# Antibody design against a molybdopterin synthase sulfur carrier subunit

A surface that mixes exposed hydrocarbon with charged groups poses a chemical problem: a binder must cover the nonpolar parts without burying charges that lack partners. This site, on the molybdopterin synthase sulfur carrier subunit from Pseudomonadota, presented such a mixture across strands, loops and a stretch of helix.

Target sequence: MIRILYFASLRERLGSDGETVSDAPGSVAALRAALAARGGDWQQAFAGDQRVLVAVNQEMADDASLLKDGDEVGFFPPVTGG

Starting antibody Fv: VH: EVQLVESGGGLVQPGGSLRLSCAASGFDFDGYNIHWVRQAPGKGLEWVASIRASLDATYYADSVKGRFTISADTSKNTAYLQMNSLRAEDTAVYYCARLPFLFYPDYDEEYAYWGQGTLVTVSS VL: DIQMTQSPSSLSASVGDRVTITCRASQSTNNYAAWYQQKPGKAPKLLIYSTSNLQSGVPSRFSGSRSGTDFTLTISSLQPEDFATYYCQQDRRGLVTFGQGTKVEIK

Backbone model:
């Protein structure tokens, strides 16, 4: 079971602050693809023009990062600068 | 208006139990991290526990692990701290707080909200 | 575990002084901090989040910065209402740590 958190404008676009996924994908790349496959707002967020950053267990990660049961995955947009 | 109101503090003997409540209003709290932070008389802030109710995610300081249980009732917008096996060093004002995620620097949770605190005294 | 060392533990300053408070993390795996102000008998108040972002309604004389594992709160020109105790905060892996506090007193 993986916990997913959505932040900033991504939270607003998805209408969700987070969710739990019982069938853990093997990697961040697989998770992104599964989320994008939902269509609608998820497809636009995860397969669209805007880059969505990821952290696993509060450490910056990338698409190759592996996921295991009990992991926390945070998705958020890039910092737009100050 | 966002408000957090603690209740349930009091005098209890060592080894006893007490349950604190944190009633939230002005926001749907299950999508935020709710924290318990304590402050012993004349001392600094010490984080105790937190919960994100929408994900059933709970975290505890080592000093309370195994003795305290944080929980929530989302239908009542209320978090709880069940404190068992209380010790004299648990004597403190207990605050309920909504704190921002620090690791995620560009997020909508840029505010912190604290309750007024509730005093727990553990004494013979 | 990340340990936080906040310094100084107390300081005396005059109105108009520049005040600097430092919070040092034992490791640099989390690059973000928050700063809180607490007055006697009151709950803490957030000043700075995410290391350098000023909370809404906080005067611009407060600022936060980072250099390596050192996080700094600066008050550019101390005002009478700034005499208080200040705490830094860091998070790692869902756990929260506060610094020991710095009491700012009037000289």
């Amino acid at each position: 079971m993986i916990r997913i958190l959505y932040f900033a404008s991504l939270r607003e676009r998805l209408g969700s602050d987070g969710e739990t996924v019982s069938d853990a994908p093997g990697s961040v790349a697989a998770l992104r693809a599964a989320l994008a496959a939902r269509g609608g707002d998820w497809q636009q967020a995860f397969a669209g023009d805007q880059r969505v950053l990821v952290a696993v267990n509060q450490e910056m990660a990338d698409d190759a990062s592996l996921l295991k049961d009990g992991d926390e995955v945070g998705f958020f947009p890039p910092v737009t600068g100050g | 208006e966002v408000q957090l109101v603690e209740s349930g503090g009091g005098l209890v003997q060592p080894g006893g139990s007490l349950r604190l409540s944190c009633a939230a209003s002005g926001f749907d709290f299950d999508g935020y991290n709710i924290h318990w932070v304590r402050q012993a008389p004349g001392k600094g802030l010490e984080w105790v526990a937190s919960i994100r109710a929408s994900l059933d995610a709970t975290y505890y300081a080592d000093s309370v692990k195994g003795r305290f249980t944080i929980s929530a009732d989302t239908s009542k917008n209320t978090a709880y701290l069940q404190m068992n096996s209380l010790r004299a060093e648990d004597t403190a004002v207990y605050y309920c707080a909504r704190l921002p995620f620090l690791f995620y620097p560009d997020y909508d949770e840029e505010y912190a909200y604290w309750g007024q605190g509730t005093l727990v005294t553990v004494s013979s | 575990d990340i340990q936080m060392t906040q310094s100084p533990s107390s300081l005396s300053a005059s109105v108009g002084d520049r005040v600097t408070i430092t919070c040092r993390a034992s490791q640099s795996t989390n690059n973000y901090a928050a700063w809180y102000q607490q007055k006697p008998g009151k709950a803490p108040k957030l000043l700075i989040y995410s290391t350098s972002n000023l909370q809404s309604g906080v005067p611009s004389r407060f600022s936060g910065s980072r250099s390596g594992t050192d996080f700094t709160l600066t008050i550019s020109s101390l005002q009478p209402e700034d005499f208080a105790t200040y705490y830094c905060q860091q998070d790692r892996r869902g756990l929260v740590t506060f610094g020991q506090g710095t009491k700012v007193e009037i000289k």

All structures and outcomes were computed, so every statement about binding is a prediction rather than a measurement. Numbering is sequential along each chain. Binder residues carry VH or VL, and unprefixed residues belong to the target. Each design was made from, and compared with, the best one so far, called the parent sequence.

## Design 1

VH p.Ala53Ser and VH p.Glu109Tyr together scored far above the starting sequence and were kept. The start could not be reliably placed on the target. Now VH Tyr109, in CDR-H3, packed against Phe7, while VH Ser53 made no lasting contact. An aromatic ring plausibly suited this phenylalanine better than a carboxylate, although neither replacement was tested alone.

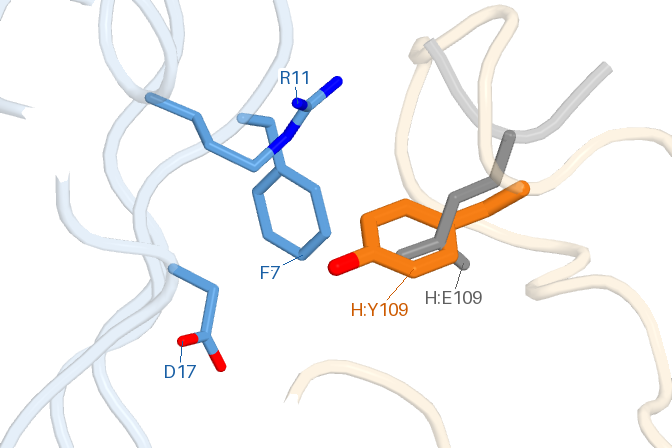
VH p.Glu109Tyr with target Phe7, Arg11 and Asp17; close-ups show the old side chain in gray, the new in orange and target residues in blue. The close-ups each come from a single predicted structure, whose polar contacts are dashed; a bond that most other predictions lack is treated as absent in the text.

## Design 2

The calculation strongly disfavored VH p.Asp106Val, VH p.Tyr109Asp and VL p.Asp91Asn, and no dependable pose remained. VH Asp106 had packed against Phe7 and Ala8, hydrogen-bonded to the Ala8 backbone and formed a salt bridge with Arg11. Valine could supply neither polar interaction, and the VH Tyr109 ring on Phe7 was removed too. VL Asp91 had only grazed Gln58.

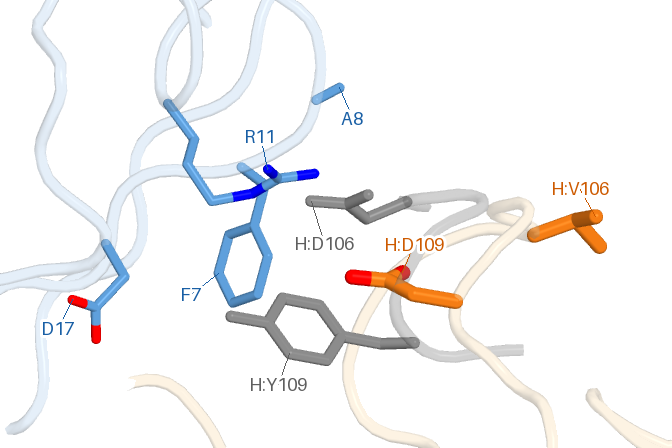
VH p.Asp106Val and VH p.Tyr109Asp laid onto the parent pose, with target Phe7, Ala8, Arg11 and Asp17.

## Design 3

With VH p.Asp30Ser, VH p.Leu55Ile and VH p.Phe101Ile, the modelled interface improved greatly, and all were carried forward. In CDR-H2, VH Ile55 kept leucine's contacts with Gly18 and Glu19 and added Arg3 and Leu5, suggesting that its branching fitted these strands better. VH Ser30 gave up a marginal contact with Asp17, and VH Ile101 only brushed Phe7, where phenylalanine had packed. Elsewhere, VH Tyr107 settled against Glu12 and VH Tyr104 left Leu5.

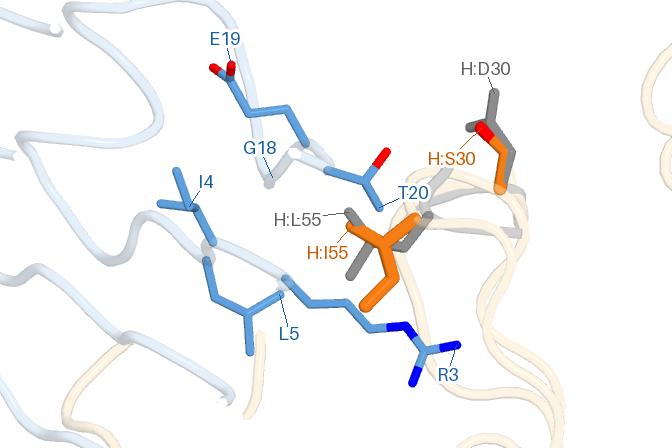
VH p.Leu55Ile and VH p.Asp30Ser with target Arg3, Leu5, Gly18 and Glu19.

## Design 4

VH p.Glu110Asp with VL p.Thr29Ile scored below the parent sequence. Neither acid at VH position 110 steadily engaged the target. VL Ile29 lost threonine's light contact with Gln58 and Glu59. The salt bridge from VH Arg52 to Asp17 also disappeared, perhaps outweighing renewed packing of VH Tyr104 against Leu5.

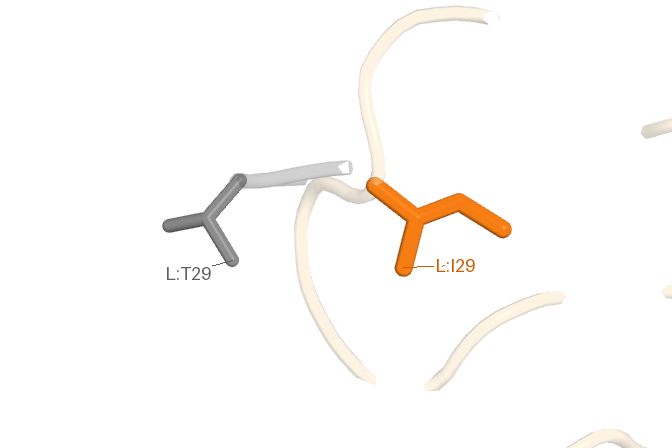
VL p.Thr29Ile, with the parent binder laid onto the new pose and no target residue near enough to draw.

## Design 5

The combination of VL p.Thr29Ile, VL p.Ala33Val and VL p.Arg93Lys was disfavored. VL Arg93 had packed against Asn57 and Gln58 and hydrogen-bonded to Asn57 and the Gly70 backbone; lysine kept the charge but merely grazed Gln58. VL Ile29 and VL Val33 made no stable target contact. VL Arg92 gained a hydrogen bond to the Gln58 backbone, while VH Arg52 again lost its salt bridge.

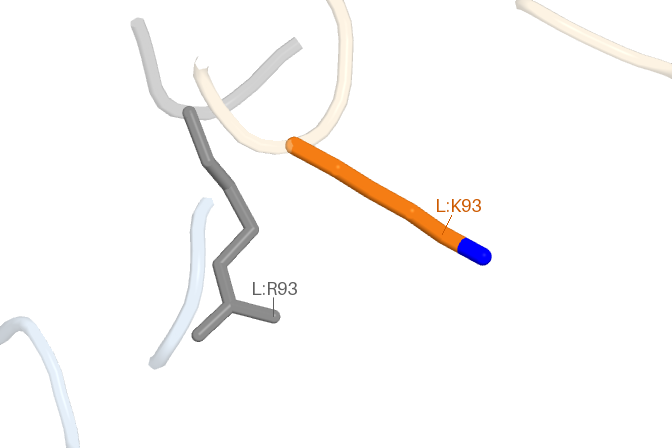
VL p.Arg93Lys, with the parent binder laid onto the new pose and no target residue within drawing range.

## Design 6

After VH p.Phe103Leu and VH p.Tyr109Thr, the modelled interface deteriorated sharply. VH Phe103 had rested on Ala55 and Gln58, whereas leucine lay against Gln58, Glu59 and Met60. VH Thr109 lost Phe7. Despite new polar contacts elsewhere, VH Arg52 lost its bonds to Asp17, suggesting that one or both rings had helped align the wider interface.

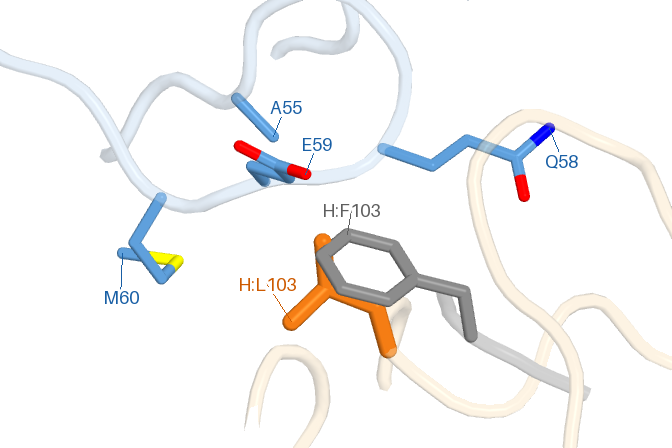
VH p.Phe103Leu with target Ala55, Gln58, Glu59 and Met60.

## Design 7

VH p.Phe103Tyr plus VL p.Arg93Asn scored far below the parent sequence, with no reliable placement. The added hydroxyl may have been poorly accommodated near Ala55, and asparagine was probably too short to reproduce arginine's hydrogen bonds. Their effects could not be separated.

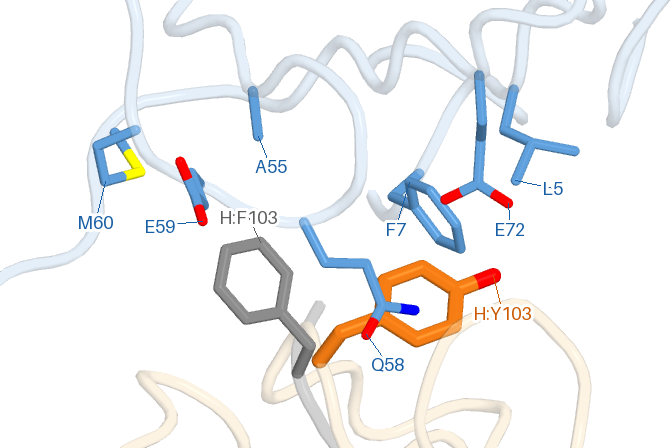
VH p.Phe103Tyr laid onto the parent pose, with target Phe7, Ala55, Gln58 and Met60.

## Design 8

The calculation disfavored VH p.Tyr109Lys with VL p.Arg92Tyr. Lysine did not maintain the packing on Phe7. VL Tyr92 exchanged arginine's hydrogen bond to the Asn57 backbone for glancing contacts with Asn57, Gln58 and Glu59. VH Tyr107 also left Glu12, and VH Arg52 lost its salt bridge.

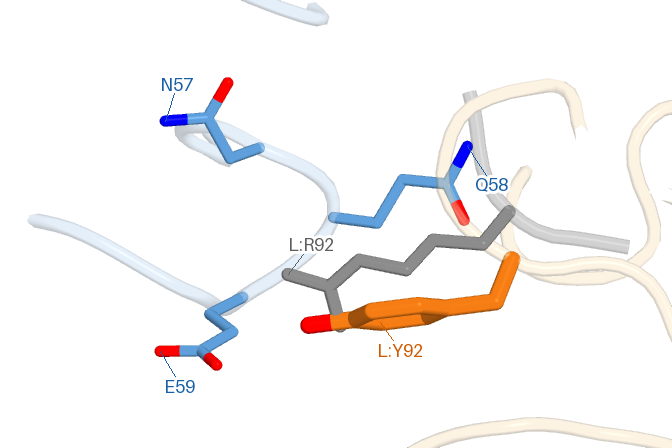
VL p.Arg92Tyr with target Asn57, Gln58 and Glu59.

## Design 9

VH p.Gly31Phe, VH p.Asp56Gly and VH p.Pro105Gly were strongly disfavored, and the pose shifted. VH Phe31 packed against Asp17, which glycine had only brushed. However, VH Gly56 lost a backbone hydrogen bond to Arg3, and VH Gly105 lost proline's packing on Phe76 and Val79. The new glycines may have loosened loops that needed a defined shape.

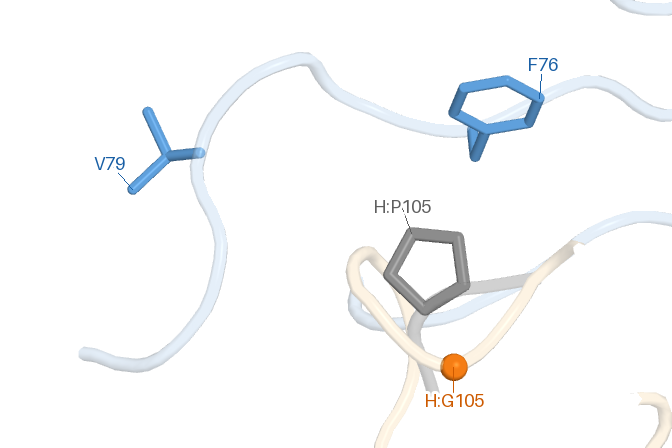
VH p.Pro105Gly with target Phe76 and Val79.

## Design 10

Pairing VH p.Gly31Asn with VH p.Tyr104Ser scored far below the parent sequence and left the pose uncertain. VH Gly31 had scarcely met Asp17, but VH Tyr104 had covered Phe7, Gln58, Gly74 and Phe76 while hydrogen-bonding to Glu72. Serine retained a hydroxyl without the ring's area or reach, probably the greater loss.

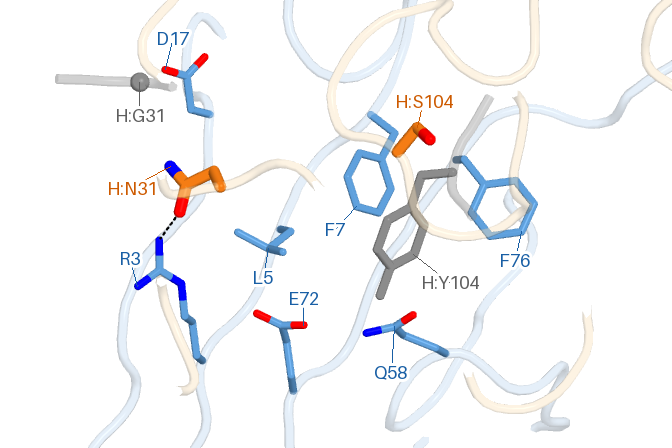
VH p.Tyr104Ser and VH p.Gly31Asn with target Phe7, Asp17, Gln58, Glu72 and Phe76.

## Design 11

VH p.Ile55Leu, VH p.Ile101Phe and VL p.Arg92Tyr scored about level with the parent sequence, which was retained. VH Leu55 lost Arg3 and Leu5, VH Phe101 recovered packing on Phe7, and VL Tyr92 traded the Asn57 backbone bond for packing on Gln58. With VH Tyr59 now engaging Arg3, gains and losses apparently balanced.

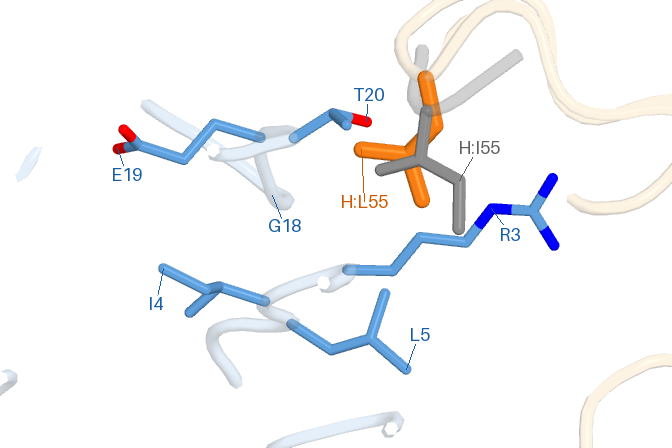
VH p.Ile55Leu with target Arg3, Leu5, Gly18 and Glu19.

## Design 12

The modelled interface deteriorated greatly with VL p.Tyr32Leu and VL p.Asp91Ser. Before and after, VL position 32 had no persistent target contact and VL position 91 only skimmed Gln58. Elsewhere, contacts with Phe7 and Glu59 were even gained, so the contacts did not explain this result.

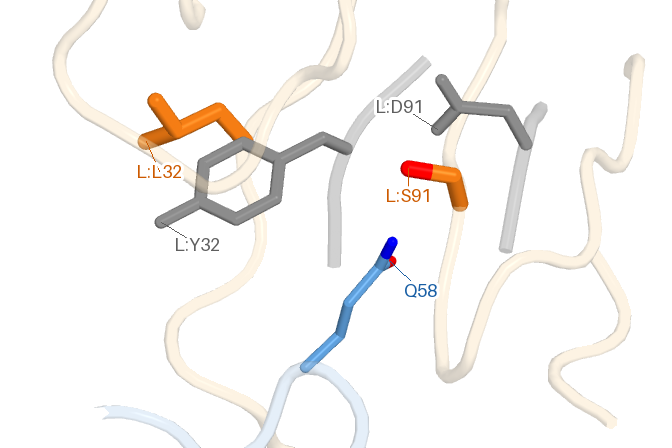
VL p.Asp91Ser and VL p.Tyr32Leu with target Gln58.

## Design 13

Together, VH p.Tyr104Phe, VH p.Pro105Glu and VH p.Asp106Tyr scored far below the parent sequence. VH Phe104 still covered Phe7, Gly74 and Phe76 but had no hydroxyl for Glu72. VH Glu105 lost proline's packing, and VH Tyr106 lay against Val79 instead of engaging Phe7, Ala8 and Arg11. Aromatic bulk seemingly could not compensate for the loop's polar bonds and shape.

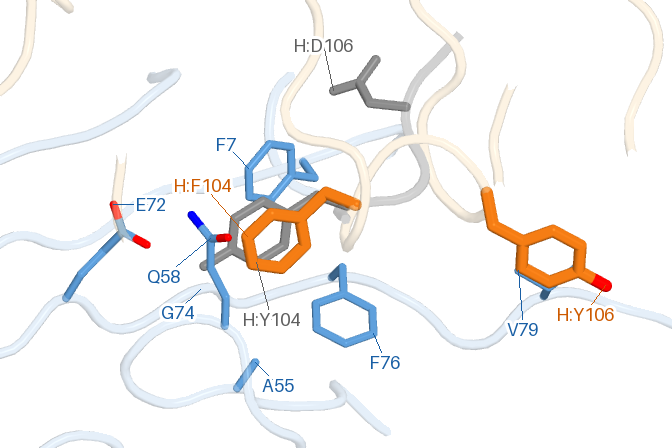
VH p.Tyr104Phe and VH p.Asp106Tyr with target Phe7, Glu72, Phe76 and Val79.

## Design 14

VH p.Tyr107Phe and VH p.Tyr109Phe were heavily disfavored by the calculation. VH Phe107 lost the hydrogen bond and packing with Glu12 and only grazed Ala8. VH Phe109 no longer held Phe7, despite keeping its ring, and VH Asp106 let go of Ala8. Only hydroxyls had been removed, so at least one probably helped position the loop.

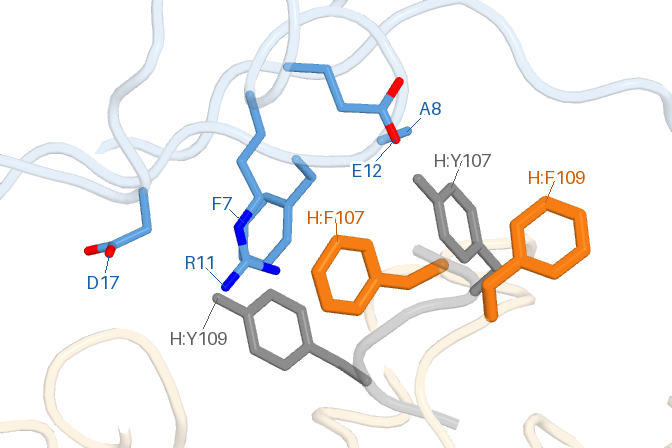
VH p.Tyr107Phe and VH p.Tyr109Phe with target Phe7, Ala8, Arg11 and Glu12.

## Design 15

VH p.Tyr111Asn with VL p.Arg93Leu scored above the parent sequence and replaced it. Neither residue at VH position 111 steadily met the target. VL Leu93 gave up arginine's hydrogen bonds, kept the packing on Asn57 and Gln58, and added Glu72. Packing may have mattered more here than charge, although an indirect contribution from VH Asn111 remained possible.

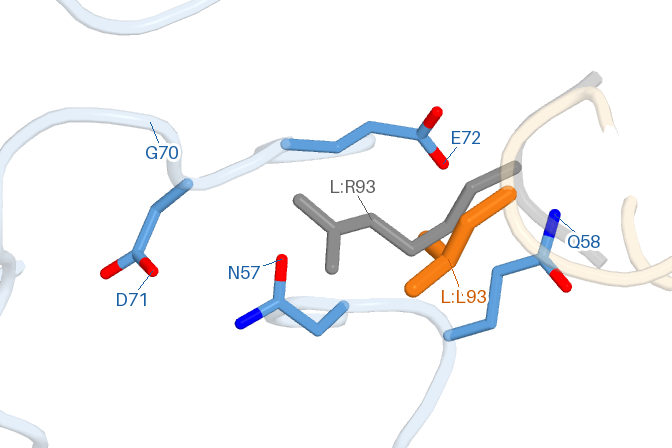
VL p.Arg93Leu with target Asn57, Gln58, Gly70 and Glu72.

## Design 16

With VH p.Ile55Trp and VH p.Asp106Trp, the modelled interface deteriorated severely. VH Trp55 kept Arg3 and Leu5 but exchanged Gly18 and Glu19 for Thr20 and Glu72. VH Trp106 lost aspartate's contacts and just brushed Gly82. VH Arg52 and VH Ser54 also lost their bonds to Asp17, suggesting that the added bulk disturbed neighboring interactions.

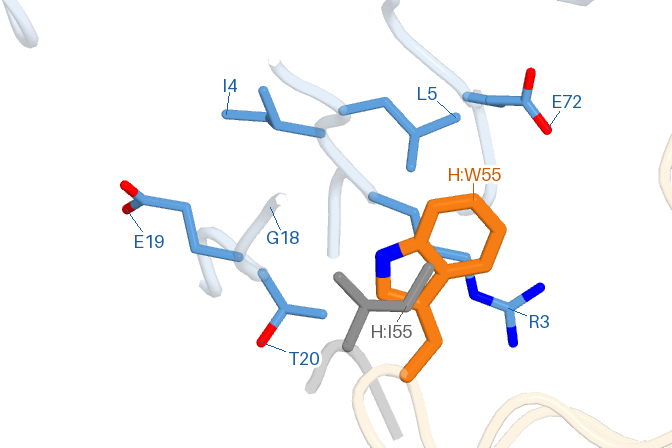
VH p.Ile55Trp with target Arg3, Leu5, Thr20 and Glu72.

## Design 17

The calculation strongly disfavored VH p.Ser54Tyr with VH p.Tyr104Leu and gave no trustworthy pose. The small VH Ser54 had hydrogen-bonded to Asp17, where tyrosine may not have fitted. VH Leu104 offered neither a flat ring for Phe7 and Phe76 nor a hydroxyl for Glu72.

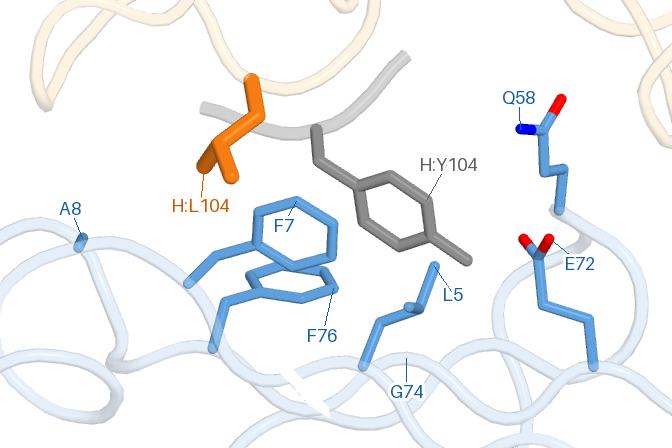
VH p.Tyr104Leu laid onto the parent pose, with target Phe7, Glu72, Gly74 and Phe76.

## Design 18

VH p.Phe103Trp and VH p.Tyr107His scored below the parent sequence. Tryptophan kept Ala55 and Gln58 and added Phe7 and Phe76, but VH Tyr104 lost Gln58, Gly74 and its bond to Glu72, possibly through crowding. VH His107 did not preserve the hydrogen bond to Glu12.

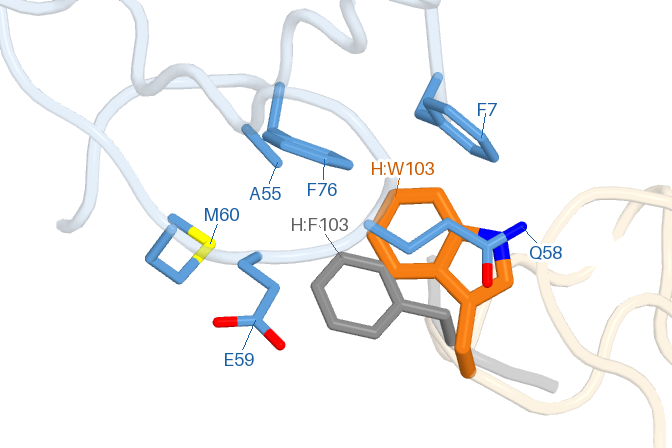
VH p.Phe103Trp with target Phe7, Ala55, Gln58 and Phe76.

## What this target wants from a binder

Design 15 was the best overall, scoring far above the start with a confidently predicted interface. It carried VH p.Asp30Ser, VH p.Ala53Ser, VH p.Leu55Ile, VH p.Phe101Ile, VH p.Glu109Tyr, VH p.Tyr111Asn and VL p.Arg93Leu.

Final sequence: VH: EVQLVESGGGLVQPGGSLRLSCAASGFDFSGYNIHWVRQAPGKGLEWVASIRSSIDATYYADSVKGRFTISADTSKNTAYLQMNSLRAEDTAVYYCARLPILFYPDYDYENAYWGQGTLVTVSS VL: DIQMTQSPSSLSASVGDRVTITCRASQSTNNYAAWYQQKPGKAPKLLIYSTSNLQSGVPSRFSGSRSGTDFTLTISSLQPEDFATYYCQQDRLGLVTFGQGTKVEIK

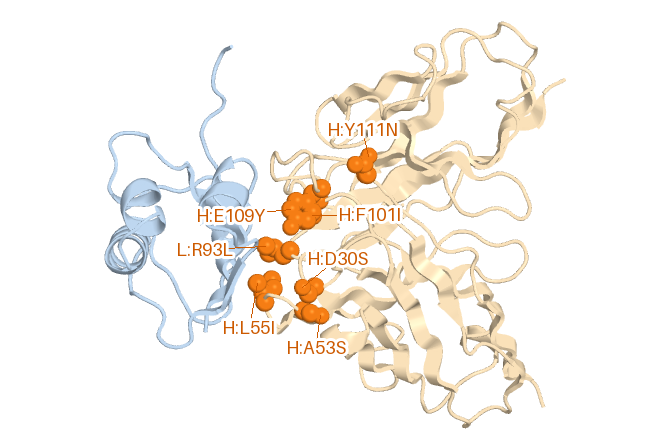
The final complex, with the target pale blue, the binder pale orange and side chains that differ from the start as orange spheres.

The predictions favored a CDR-H3 that covered the target's nonpolar surface with rings: VH Phe103 on Ala55, VH Tyr104 across Phe7, Gly74 and Phe76, VH Pro105 on Phe76, and VH Tyr109 on Phe7. They also favored matched polar partners, with VH Asp106 and VH Asp108 pairing with Arg11, VH Tyr104 bonding to Glu72, and VH Tyr107 to Glu12.

In CDR-H2, the preferred arrangement placed VH Arg52 and VH Ser54 on Asp17, the branched VH Ile55 across the strands, and VH Ala57 and the VH Asp56 backbone against Arg3. VL Leu93 added aliphatic packing near Asn57.

The calculation disfavored designs that stripped hydroxyls from the contacting CDR-H3 tyrosines, changed the size of the central rings, replaced VH Asp106 with nonpolar or aromatic residues, or put glycine into the contact loops. It also disfavored changing VL Tyr32 and VL Asp91 together, despite their slight contact with the target. Because replacements always came in groups, each single-position preference remained an inference.